# Nanobody design against yeast YDL144C

The target was the uncharacterized protein YDL144C from Saccharomyces cerevisiae.

Target sequence: MSRILVIGAGGVGVITALSLWLKKESDVSLVVRSDYDRVLKHGYTIESCDYGRLEGWRPHHIYSSVEDAASAADNQGYNYIVVTTKNIIDGPVNSRVSNIIRPVLEKNKELHGPQLTTHILLVQNGIDIEKEIWAEFPREQYRYTVLSGIQLIGSTKIGSGHISQVGQDHLSCGAFDPQDAAAIQAANDFVRMYSNEGQNFVEFDPRVRYSRWKKLLYNAAINTSTALVGLDVPRCLEFGVNKKSTEIEVFHPAMREIIAIAASEGIIIEEEFITMFTEITRKKVFKPSMCVDCEKGQLMELEVILGNPIRIAKRNGVATPTLSILYNLLVLVQAKLKERKGLLKFDEKTATLVDE

Starting nanobody, numbered sequentially along the chain: EVQLVESGGGLVKPGGSLRLSCAASGFTFSSYAAAWFRQAPGKEREFVSAISSGGRTVYADSVKGRFTISRDNAKNSLYLQMNSLRAEDTAVYYCAAKYPRTYNWGQYDYWGQGTLVTVSS

This is the structural model for those sequences.
């Protein structure tokens, strides 16, 4: 029976833990930060279009921190670490994925040495998100694989301990390195442990990098634009000059730049996806996740969605005029959010940042 | 031994045309994505165009409409037809190939030595 630690108890993380728990093939642990006391006492209330209504639900174990999960007296080591948190690499150092998972990797190594391979599943947006893991955990010192989860789900925390899922759970899971047999096996095993026969849709993804670059068409063009202006997708499209300028002058050029960047890395994405992604939310009064995060005063996944592709473009000589404008304006929005959170201080008397 | 060998470079006047060729050997070219890159003196290498094993094409904005990438898998060859050439197209042009399922962080696996294109009156 696989021991699984799910990190992140937002709408995605809770439903991920629930799906694994319902399958009855896994020992499921969840890290619950702000809601820990409420969930310990009363459990979750879950309203799920896939899984029905549950009252007082908890996975097999809950912890208030990753450190507590790793140091638990009955911890026998985790086979899977499932990361569902936002990946804010320009945020606080302790929010870096490598720092978040380190206590578990160290404890697994302490308990089992090389006998336990830890499968790290990143259910996060963006590209090059696995590079930090490989850089921070040398393969000669740690036994692990890195897996990708692309999850399309309409699941929201609507109150303390209360989750509402109105969009069907779709998960694509695969290995970042398609030549790593252990990672491929671990991804297929996770697909089986997550599948709830007709209640959700989960599949093995044999081409993780292609899938992530393809999804980036939407994230880099639409998530970013909506976050910048604070509008849902239909309003962005309807408010454009002649009801056309947003898609013709912003969305499509940004998506074409992503396609060129991916091609400079040997990944060929078909141009018909530009139209497909422009149209899928045209008639849905819907704010993408980056827009929602910004409105809630939360830091955005700016670097993994825009910064990383722009850095690749610079290395490969791909022009990104549209993405660069979006990125530089959103850097200012991110700085504003950081200032409000006390992570950045501006001295108004001197009109300069306070350096330390 | 894997080889990519470019040819067809030369001196051409602005507005002129050139056709570059890349001969591939030592691997199954038909299974690979292929691309052209270029590097002007004193500048970083830049992406020009790519073609999938199935013939789907991508172009940098600076060359779209003027350049055409194509491949002939029976001849293990990649081509770049360059029309309406401009002074800023002056560069060494490199052929590259990548097996689509290789995870070298998206980098192309094999590179040619390049062929010089000079656009000058």
């Amino acid at each position: 029976m696989s021991r699984i630690l799910v990190i992140g108890a937002g709408g995605v993380g809770v439903i991920t833990a629930l799906s694994l728990w319902l399958k009855k093939e896994s020992d499921v642990s969840l890290v619950v930060r702000s809601d820990y006391d409420r969930v310990l006492k009363h459990g979750y209330t879950i309203e799920s279009c896939d899984y029905g209504r549950l009252e007082g639900w908890r996975p097999h174990h809950i912890y208030s921190s990753v450190e507590d999960a790793a140091s638990a007296a009955d911890n026998q080591g985790y086979n899977y670490i499932v990361v569902t948190t936002k990946n804010i690499i320009d945020g606080p150092v302790n929010s870096r994925v490598s720092n978040i998972i380190r206590p578990v990797l160290e404890k697994n190594k302490e308990l089992h040495g090389p006998q336990l391979t830890t499968h790290i599943l990143l259910v996060q947006n963006g590209i090059d998100i696995e590079k930090e893991i490989w850089a921070e955990f040398p393969r000669e010192q740690y036994r692990y694989t890195v897996l990708s989860g692309i999850q399309l789900i309409g699941s929201t925390k609507i109150g303390s301990g209360h989750i509402s899922q109105v969009g069907q759970d779709h998960l694509s899971c695969g290995a970042f390195d398609p030549q790593d047999a252990a990672a491929i096996q671990a991804a297929n095993d996770f697909v089986r442990m997550y599948s709830n026969e007709g209640q959700n849709f989960v599949e093995f993804d044999p081409r993780v990098r292609y899938s992530r670059w393809k999804k980036l068409l939407y994230n880099a063009a639409i998530n970013t634009s909506t976050a910048l202006v604070g509008l849902d997708v239909p309003r962005c499209l309807e408010f454009g000059v002649n009801k056309k300028s947003t898609e013709i002058e912003v969305f499509h050029p940004a998506m074409r730049e992503i396609i060129a960047i991916a091609a400079s890395e040997g990944i060929i994405i078909e141009e018909e996806f530009i139209t497909m992604f422009t149209e899928i939310t045209r008639k849905k009064v819907f704010k993408p996740s980056m827009c929602v995060d910004c409105e809630k005063g939360q830091l955005m996944e700016l670097e993994v969605i825009l910064g990383n592709p722009i850095r690749i473009a610079k290395r490969n000589g791909v022009a990104t005029p549209t993405l660069s404008i979006l990125y530089n304006l959103l850097v200012l929005v991110q700085a504003k959010l950081k200032e409000r959170k006390g992570l950045l201080k501006f001295d108004e008397k001197t009109a300069t940042l306070v350096d330390e | 031994e894997v080889q990519l060998v470019e040819s067809g470079g030369g001196l051409v006047k602005p507005g002129g045309s050139l056709r570059l060729s890349c001969a591939a050997s030592g691997f199954t070219f038909s299974s690979y994505a292929a691309a052209w890159f270029r590097q002007a003196p004193g500048k970083e290498r830049e992406f020009v165009s790519a073609i999938s094993s199935g013939g789907r094409t991508v172009y940098a904005d600076s060359v779209k409409g003027r350049f055409t990438i194509s491949r002939d898998n029976a001849k293990n060859s990649l081509y770049l037809q360059m029309n309406s050439l401009r002074a800023e197209d002056t560069a060494v042009y490199y052929c590259a190939a990548k097996y689509p399922r290789t995870y070298n962080w998206g980098q192309y696996d094999y590179w040619g030595q390049g062929t010089l294109v000079t656009v000058s009156s």

All structures and binding outcomes here were computed, and none was checked by experiment.

## CDR1 and the edge of CDR3

Step 1. Against the starting nanobody, p.Ala35Ser + p.Arg101Lys + p.Asn104Lys was predicted to give a better binder. In CDR1, position 35 had no stable target contact either way. In CDR3, Arg101 had grazed target Pro178 and Gln179, whereas Lys101 grazed only Pro178. Lys104 came just within reach of target Arg209, and binder Lys98 gained packing against target Glu265. These small shifts did not single out a cause. The variant became the working design.

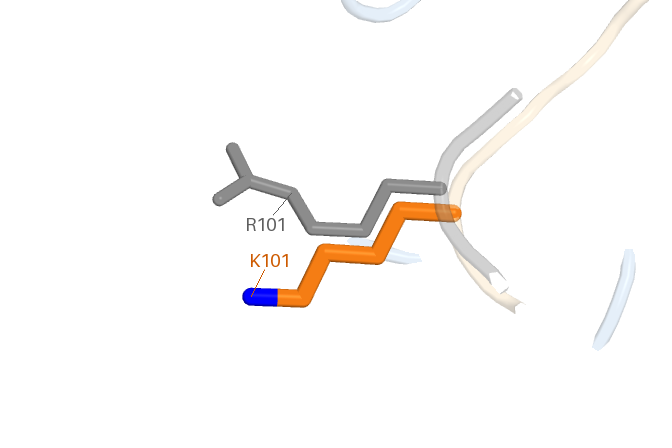
The p.Arg101Lys site, with the old side chain gray and the new one orange; target residues, blue in close-ups, were too distant to draw. Dashes in these pictures mark polar contacts in a single prediction; the text goes by what most predictions agree on, which may be fewer bonds.

Step 2. In the working design, p.Ser31Asp + p.Tyr99Thr seemed favorable to predicted binding. Neither position 31 in CDR1 nor position 99 in CDR3 touched the target consistently, before or after, so the contacts did not explain the gain. Both changes were kept.

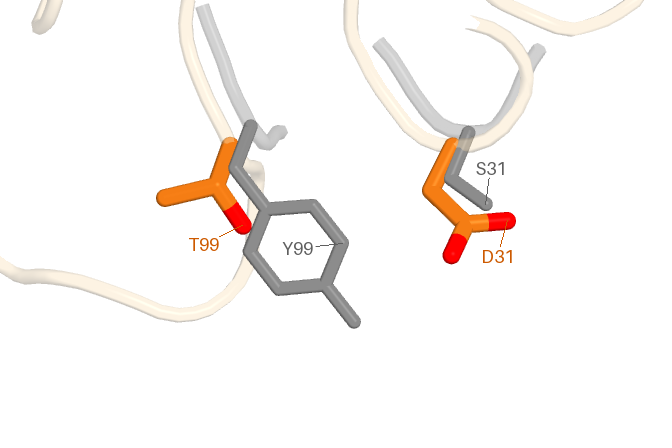
The p.Tyr99Thr and p.Ser31Asp sites, with no target residue near enough to draw.

## CDR2 and CDR3 around the target's Ala263 helix

Step 3. The p.Ala50Tyr + p.Arg56Tyr + p.Val58Tyr + p.Thr102Asn variant looked, as modelled, like a far worse binder than the working design. In CDR2, Ala50 had rested on target Ala263, Val58 had packed against target Ile259, Ala263 and Ile268, and Arg56 had lain against target Glu270 with a salt bridge to Glu272. In CDR3, Thr102 had touched target Gln179.

The variant could not be placed reliably, leaving its new contacts unknown. Three tyrosines may have crowded a close-fitting surface, and the charge behind the salt bridge was gone too. The changes were discarded.

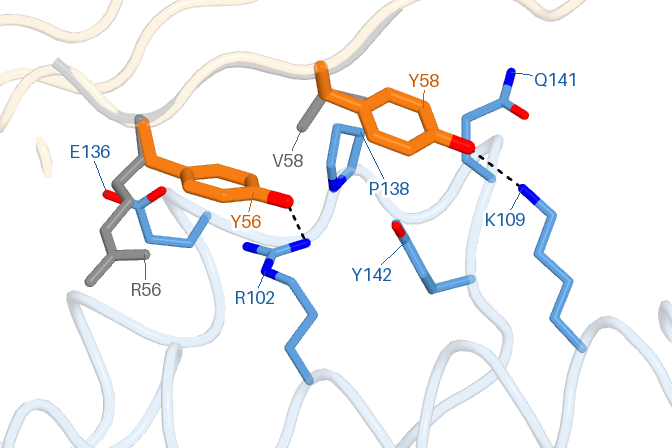
The p.Val58Tyr and p.Arg56Tyr sites, with the old binder laid onto the new pose, near target Arg102, Lys109, Glu136, Pro138, Gln141 and Tyr142.

Step 4. The predicted effect of p.Ser35Ala + p.Lys104Leu + p.Tyr108Trp was to weaken binding. Binder Lys104 had by now formed a backbone hydrogen bond to target Arg209, which Leu104 only brushed. In CDR3, Tyr108 had hydrogen-bonded to the backbone of target Ala263 and Gly266. Trp108 bonded to the backbone of Ser264 instead and packed along Ser264, Glu265 and Gly266. Binder Arg56 gained a salt bridge to target Glu270, and position 35 stayed out of contact. The lost hydrogen bonds may have mattered, but no change was isolated. None was kept.

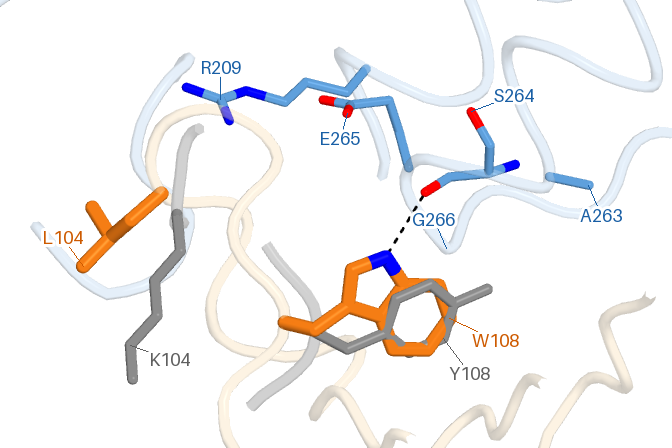
The p.Tyr108Trp and p.Lys104Leu sites beside target Arg209 and Ala263 through Gly266.

Step 5. Against the working design, p.Ala50Leu + p.Val58Tyr + p.Thr102Asn was predicted to leave a far poorer binder. Again no trustworthy pose emerged. Binder Arg56 was retained this time, so replacing it was not necessary for such a drop. Extra bulk where Ala50 and Val58 had met the target's hydrophobic patch around Ala263 was a plausible cause, though Asn102 was also common to both variants. The set was dropped.

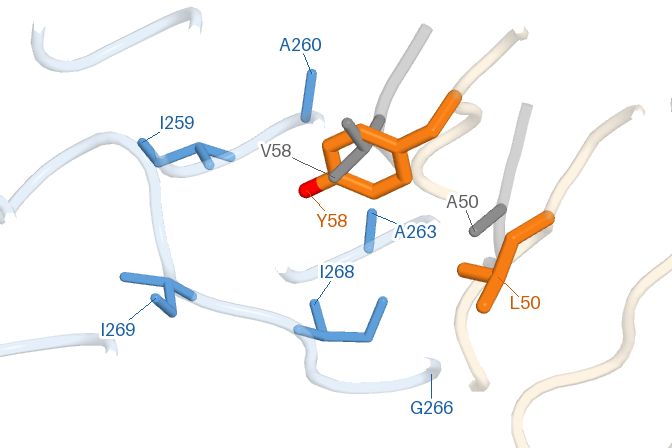
The p.Val58Tyr and p.Ala50Leu sites with target Ile259, Ala260, Ala263, Gly266, Ile268 and Ile269.

Step 6. Placed in the working design, p.Ser35Ala + p.Thr99Asn + p.Gly106His + p.Tyr108Trp appeared highly favorable to computed binding. In CDR3, Gly106 had offered only a backbone hydrogen bond to target Glu265. His106 hydrogen-bonded to target Asp128 and Glu265 and packed against Glu265, Ile312 and Arg315. An imidazole ring suits such a site because it can donate hydrogen bonds to carboxylates while offering a flat packing face.

Trp108 and Arg56 made the same new contacts as in step 4. Binder Lys98 traded packing on target Gly266 for a hydrogen bond to the Glu265 backbone, while positions 35 and 99 made no lasting contact. Since Ala35 and Trp108 had also appeared in a poorer variant, His106 was a likely contributor, though not an isolated one. All four changes were carried forward.

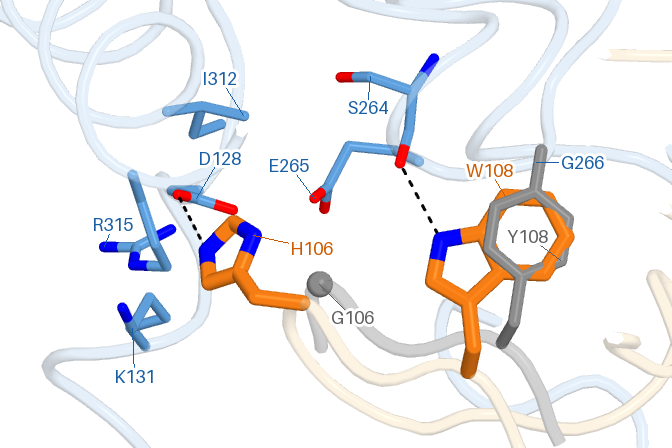
The p.Gly106His and p.Tyr108Trp sites among target Asp128, Lys131, Ser264, Glu265, Gly266, Ile312 and Arg315.

Step 7. The p.Asp61Glu + p.His106Gly variant looked like a slightly worse binder than the working design in the prediction. Framework position 61 stayed off the target. Gly106 fell back on its backbone bond to target Glu265, and binder Trp105 lost its packing against target Glu130. This fitted a useful role for histidine, but the small drop suggested that it had not supplied the whole gain in step 6. Asp61 and His106 stayed.

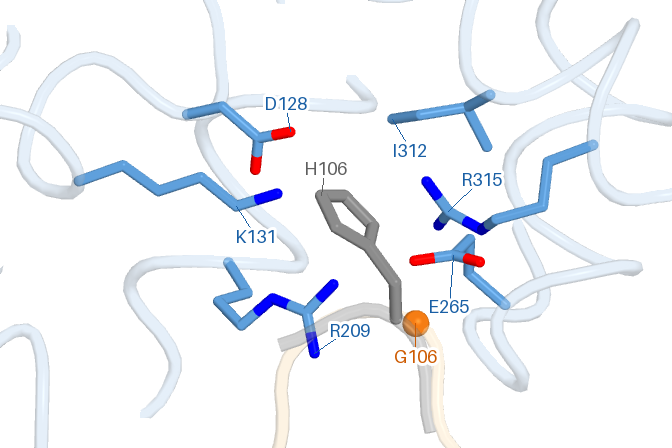
The p.His106Gly site with target Asp128, Lys131, Arg209, Glu265, Ile312 and Arg315.

## The CDR2 rim and CDR1

Step 8. What p.Arg56Leu did to predicted binding was leave it about as it was. Arginine had packed against target Glu270 and formed a salt bridge with it, whereas leucine packed against both Ile268 and Glu270 in that loop. Binder Gln107 gained a hydrogen bond and packing with target Glu265. Binder Phe37 lost its packing on target Ser264, as did Trp105 on target Glu130 and Lys131. The salt bridge seemed replaceable, perhaps because the new contacts compensated. Arg56 was retained.

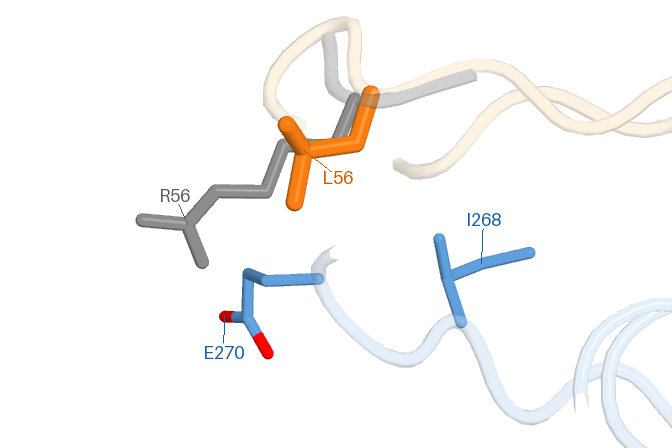
The p.Arg56Leu site beside target Ile268 and Glu270.

Step 9. Against the working design, p.Ala34Met was predicted to leave binding essentially unchanged. Neither side chain at this CDR1 position engaged the target, which probably explained the indifference. Binder Phe37 again lost its contact with target Ser264, at no evident cost. The change was not adopted.

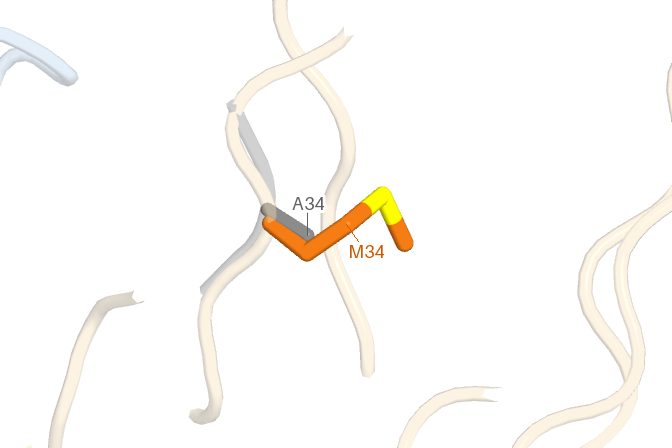
The p.Ala34Met site, with no target residue close enough to show.

## CDR3 beside target Asp128 to Trp134

Step 10. In the working design, p.Asp61Glu + p.Lys104Pro + p.His106Gly seemed highly unfavorable to modelled binding. The His106 network gave way to a glycine that only skimmed target Arg209 and Glu265. Binder Lys98 lost its bond to the target Glu265 backbone, although Trp105 gained packing on target Arg209. Positions 61 and 104 had no stable contact before or after.

Only Pro104 separated this variant from the slight loss of step 7. Proline restricts the backbone and lacks an amide hydrogen, so it may have distorted CDR3, at least alongside Gly106. The set was rejected.

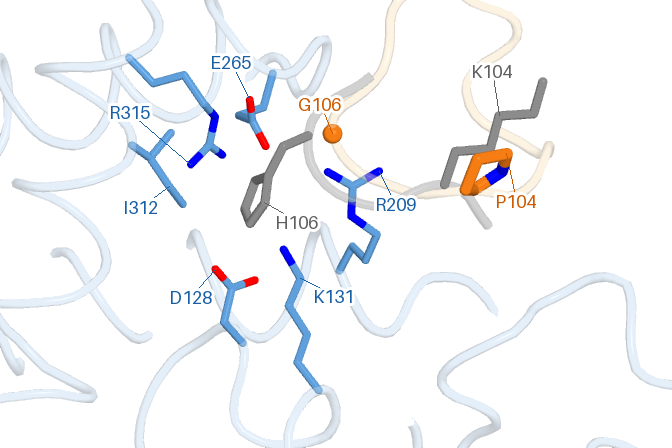
The p.His106Gly and p.Lys104Pro sites with target Asp128, Lys131, Arg209, Glu265, Ile312 and Arg315.

Step 11. The p.Ala33Val + p.Trp105Phe variant looked like a better predicted binder than the working design. In CDR1, Ala33 had scarcely reached target Gly266, while Val33 packed against Gly266 and Ile268, adding nonpolar contact with that loop. Phe105 gave up tryptophan's hydrogen bond to target Glu130 but kept the packing on Glu130, Lys131 and Trp134 and extended it to Asp128. Binder Ala50 eased away from target Ala263. Either change could have produced the gain, and both were kept.

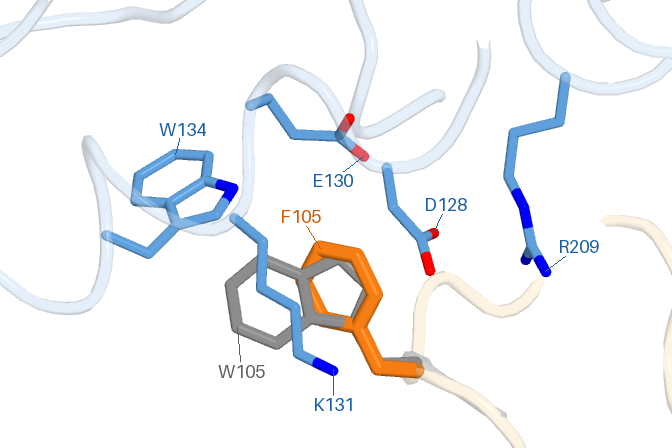
The p.Trp105Phe site with target Asp128, Glu130, Lys131, Trp134 and Arg209.

## The framework and adjoining CDR positions

Step 12. The computed effect of p.Ala60Val was to leave binding about the same. This framework position made no persistent target contact as alanine or valine, and the loss of packing between binder Phe37 and target Ser264 again seemed harmless. Ala60 remained.

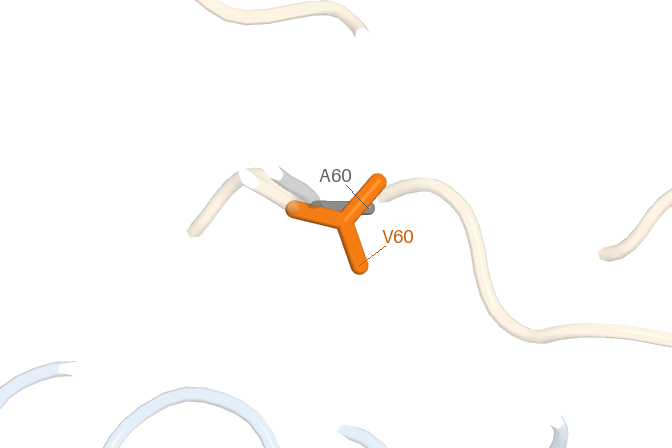
The p.Ala60Val site, with no target residue within drawing range.

Step 13. Against the working design, p.Ala50Tyr was predicted to make a far poorer binder. Ala50 had lightly touched target Ala263 and Ile268, and Tyr50 packed against both as well as Gly266. Binder Arg56 gained packing on target Ile268, and His106 a backbone hydrogen bond to target Arg315. However, binder Val33, Phe37 and Glu46 lost their packing on target Ile268, Ser264 and Gly317, respectively, and binder Arg45 came near the like charge of target Arg315.

The large ring probably acted as a wedge, gaining its own contacts while disturbing the wider fit. This single change supported the crowding explanation for steps 3 and 5. Ala50 was kept.

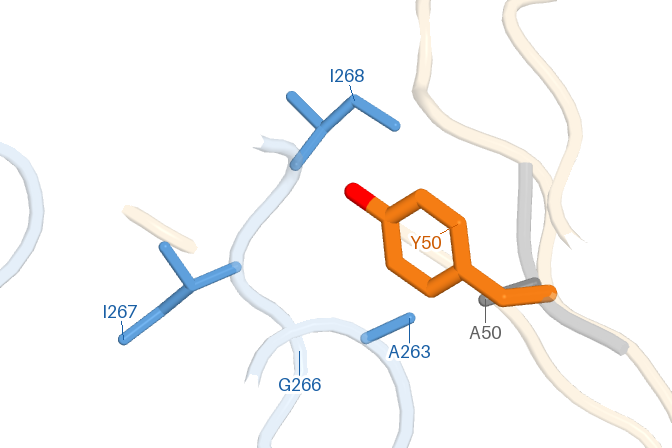
The p.Ala50Tyr site against target Ala263, Gly266, Ile267 and Ile268.

Step 14. Placed in the working design, p.Ala60Val + p.Lys98Arg + p.Phe105Trp seemed inconsequential for predicted binding. Arg98, like lysine, bonded to the target Glu265 backbone and sat near the positive charge of target Arg209. Trp105 covered target Glu130, Lys131 and Trp134 but no longer Asp128. Binder Tyr103 gained packing on target Glu130, Phe37 lost it on target Ser264, and Val60 stayed out of contact. Either aromatic residue appeared acceptable at 105, hinting that Val33 had mattered more in step 11. None of the changes was adopted.

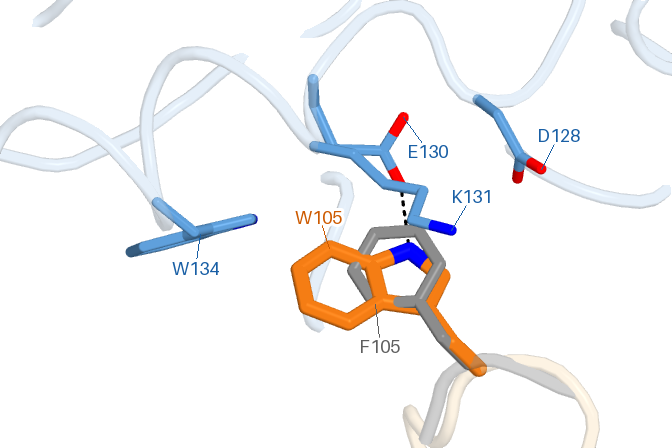
The p.Phe105Trp site with target Asp128, Glu130, Lys131 and Trp134.

## The whole interface

The best design came from step 11. It had a confidently modelled interface and was predicted to bind far better than the starting nanobody. It carried p.Ser31Asp + p.Ala33Val + p.Tyr99Asn + p.Arg101Lys + p.Asn104Lys + p.Trp105Phe + p.Gly106His + p.Tyr108Trp, with position 35 back at alanine.

Final sequence: EVQLVESGGGLVKPGGSLRLSCAASGFTFSDYVAAWFRQAPGKEREFVSAISSGGRTVYADSVKGRFTISRDNAKNSLYLQMNSLRAEDTAVYYCAAKNPKTYKFHQWDYWGQGTLVTVSS

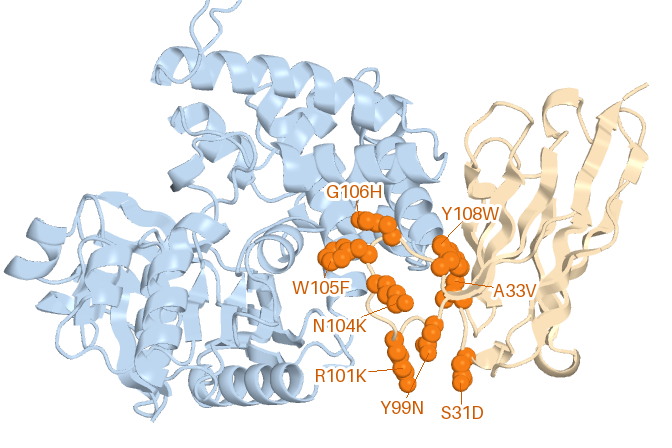
The final complex, with the target pale blue, the binder pale orange and the side chains that differ from the start as orange spheres.

The predictions favored a CDR3 rich in rings that combined packing with hydrogen bonds. Tyr103, never varied, bonded to target Glu130 and Trp134 and lay against Arg209 and the Phe176 to Pro178 loop. Position 105 accepted phenylalanine or tryptophan against the target's Glu130 to Trp134 helix. Position 106 suited histidine, which linked target Asp128, Glu265 and Arg315. Trp108 and Lys98 bonded to the target backbone at Ser264 and Glu265.

Against target Ile259, Ala263, Gly266 and Ile268, the models favored compact side chains: Val33, Ala50, Ser52 and Val58. Nearby position 56 tolerated arginine or leucine. Framework Phe47, also never varied, packed on target Ala263, Ser264 and Val318 and shared a backbone hydrogen bond with Asn316.

The predictions argued most clearly against bulk at binder position 50, and also against proline at 104, at least with glycine at 106. Tyr58 and Asn102 remained suspect but were never tested apart from each other or from a larger residue at 50. Added contacts appeared useful only when the surrounding fit survived.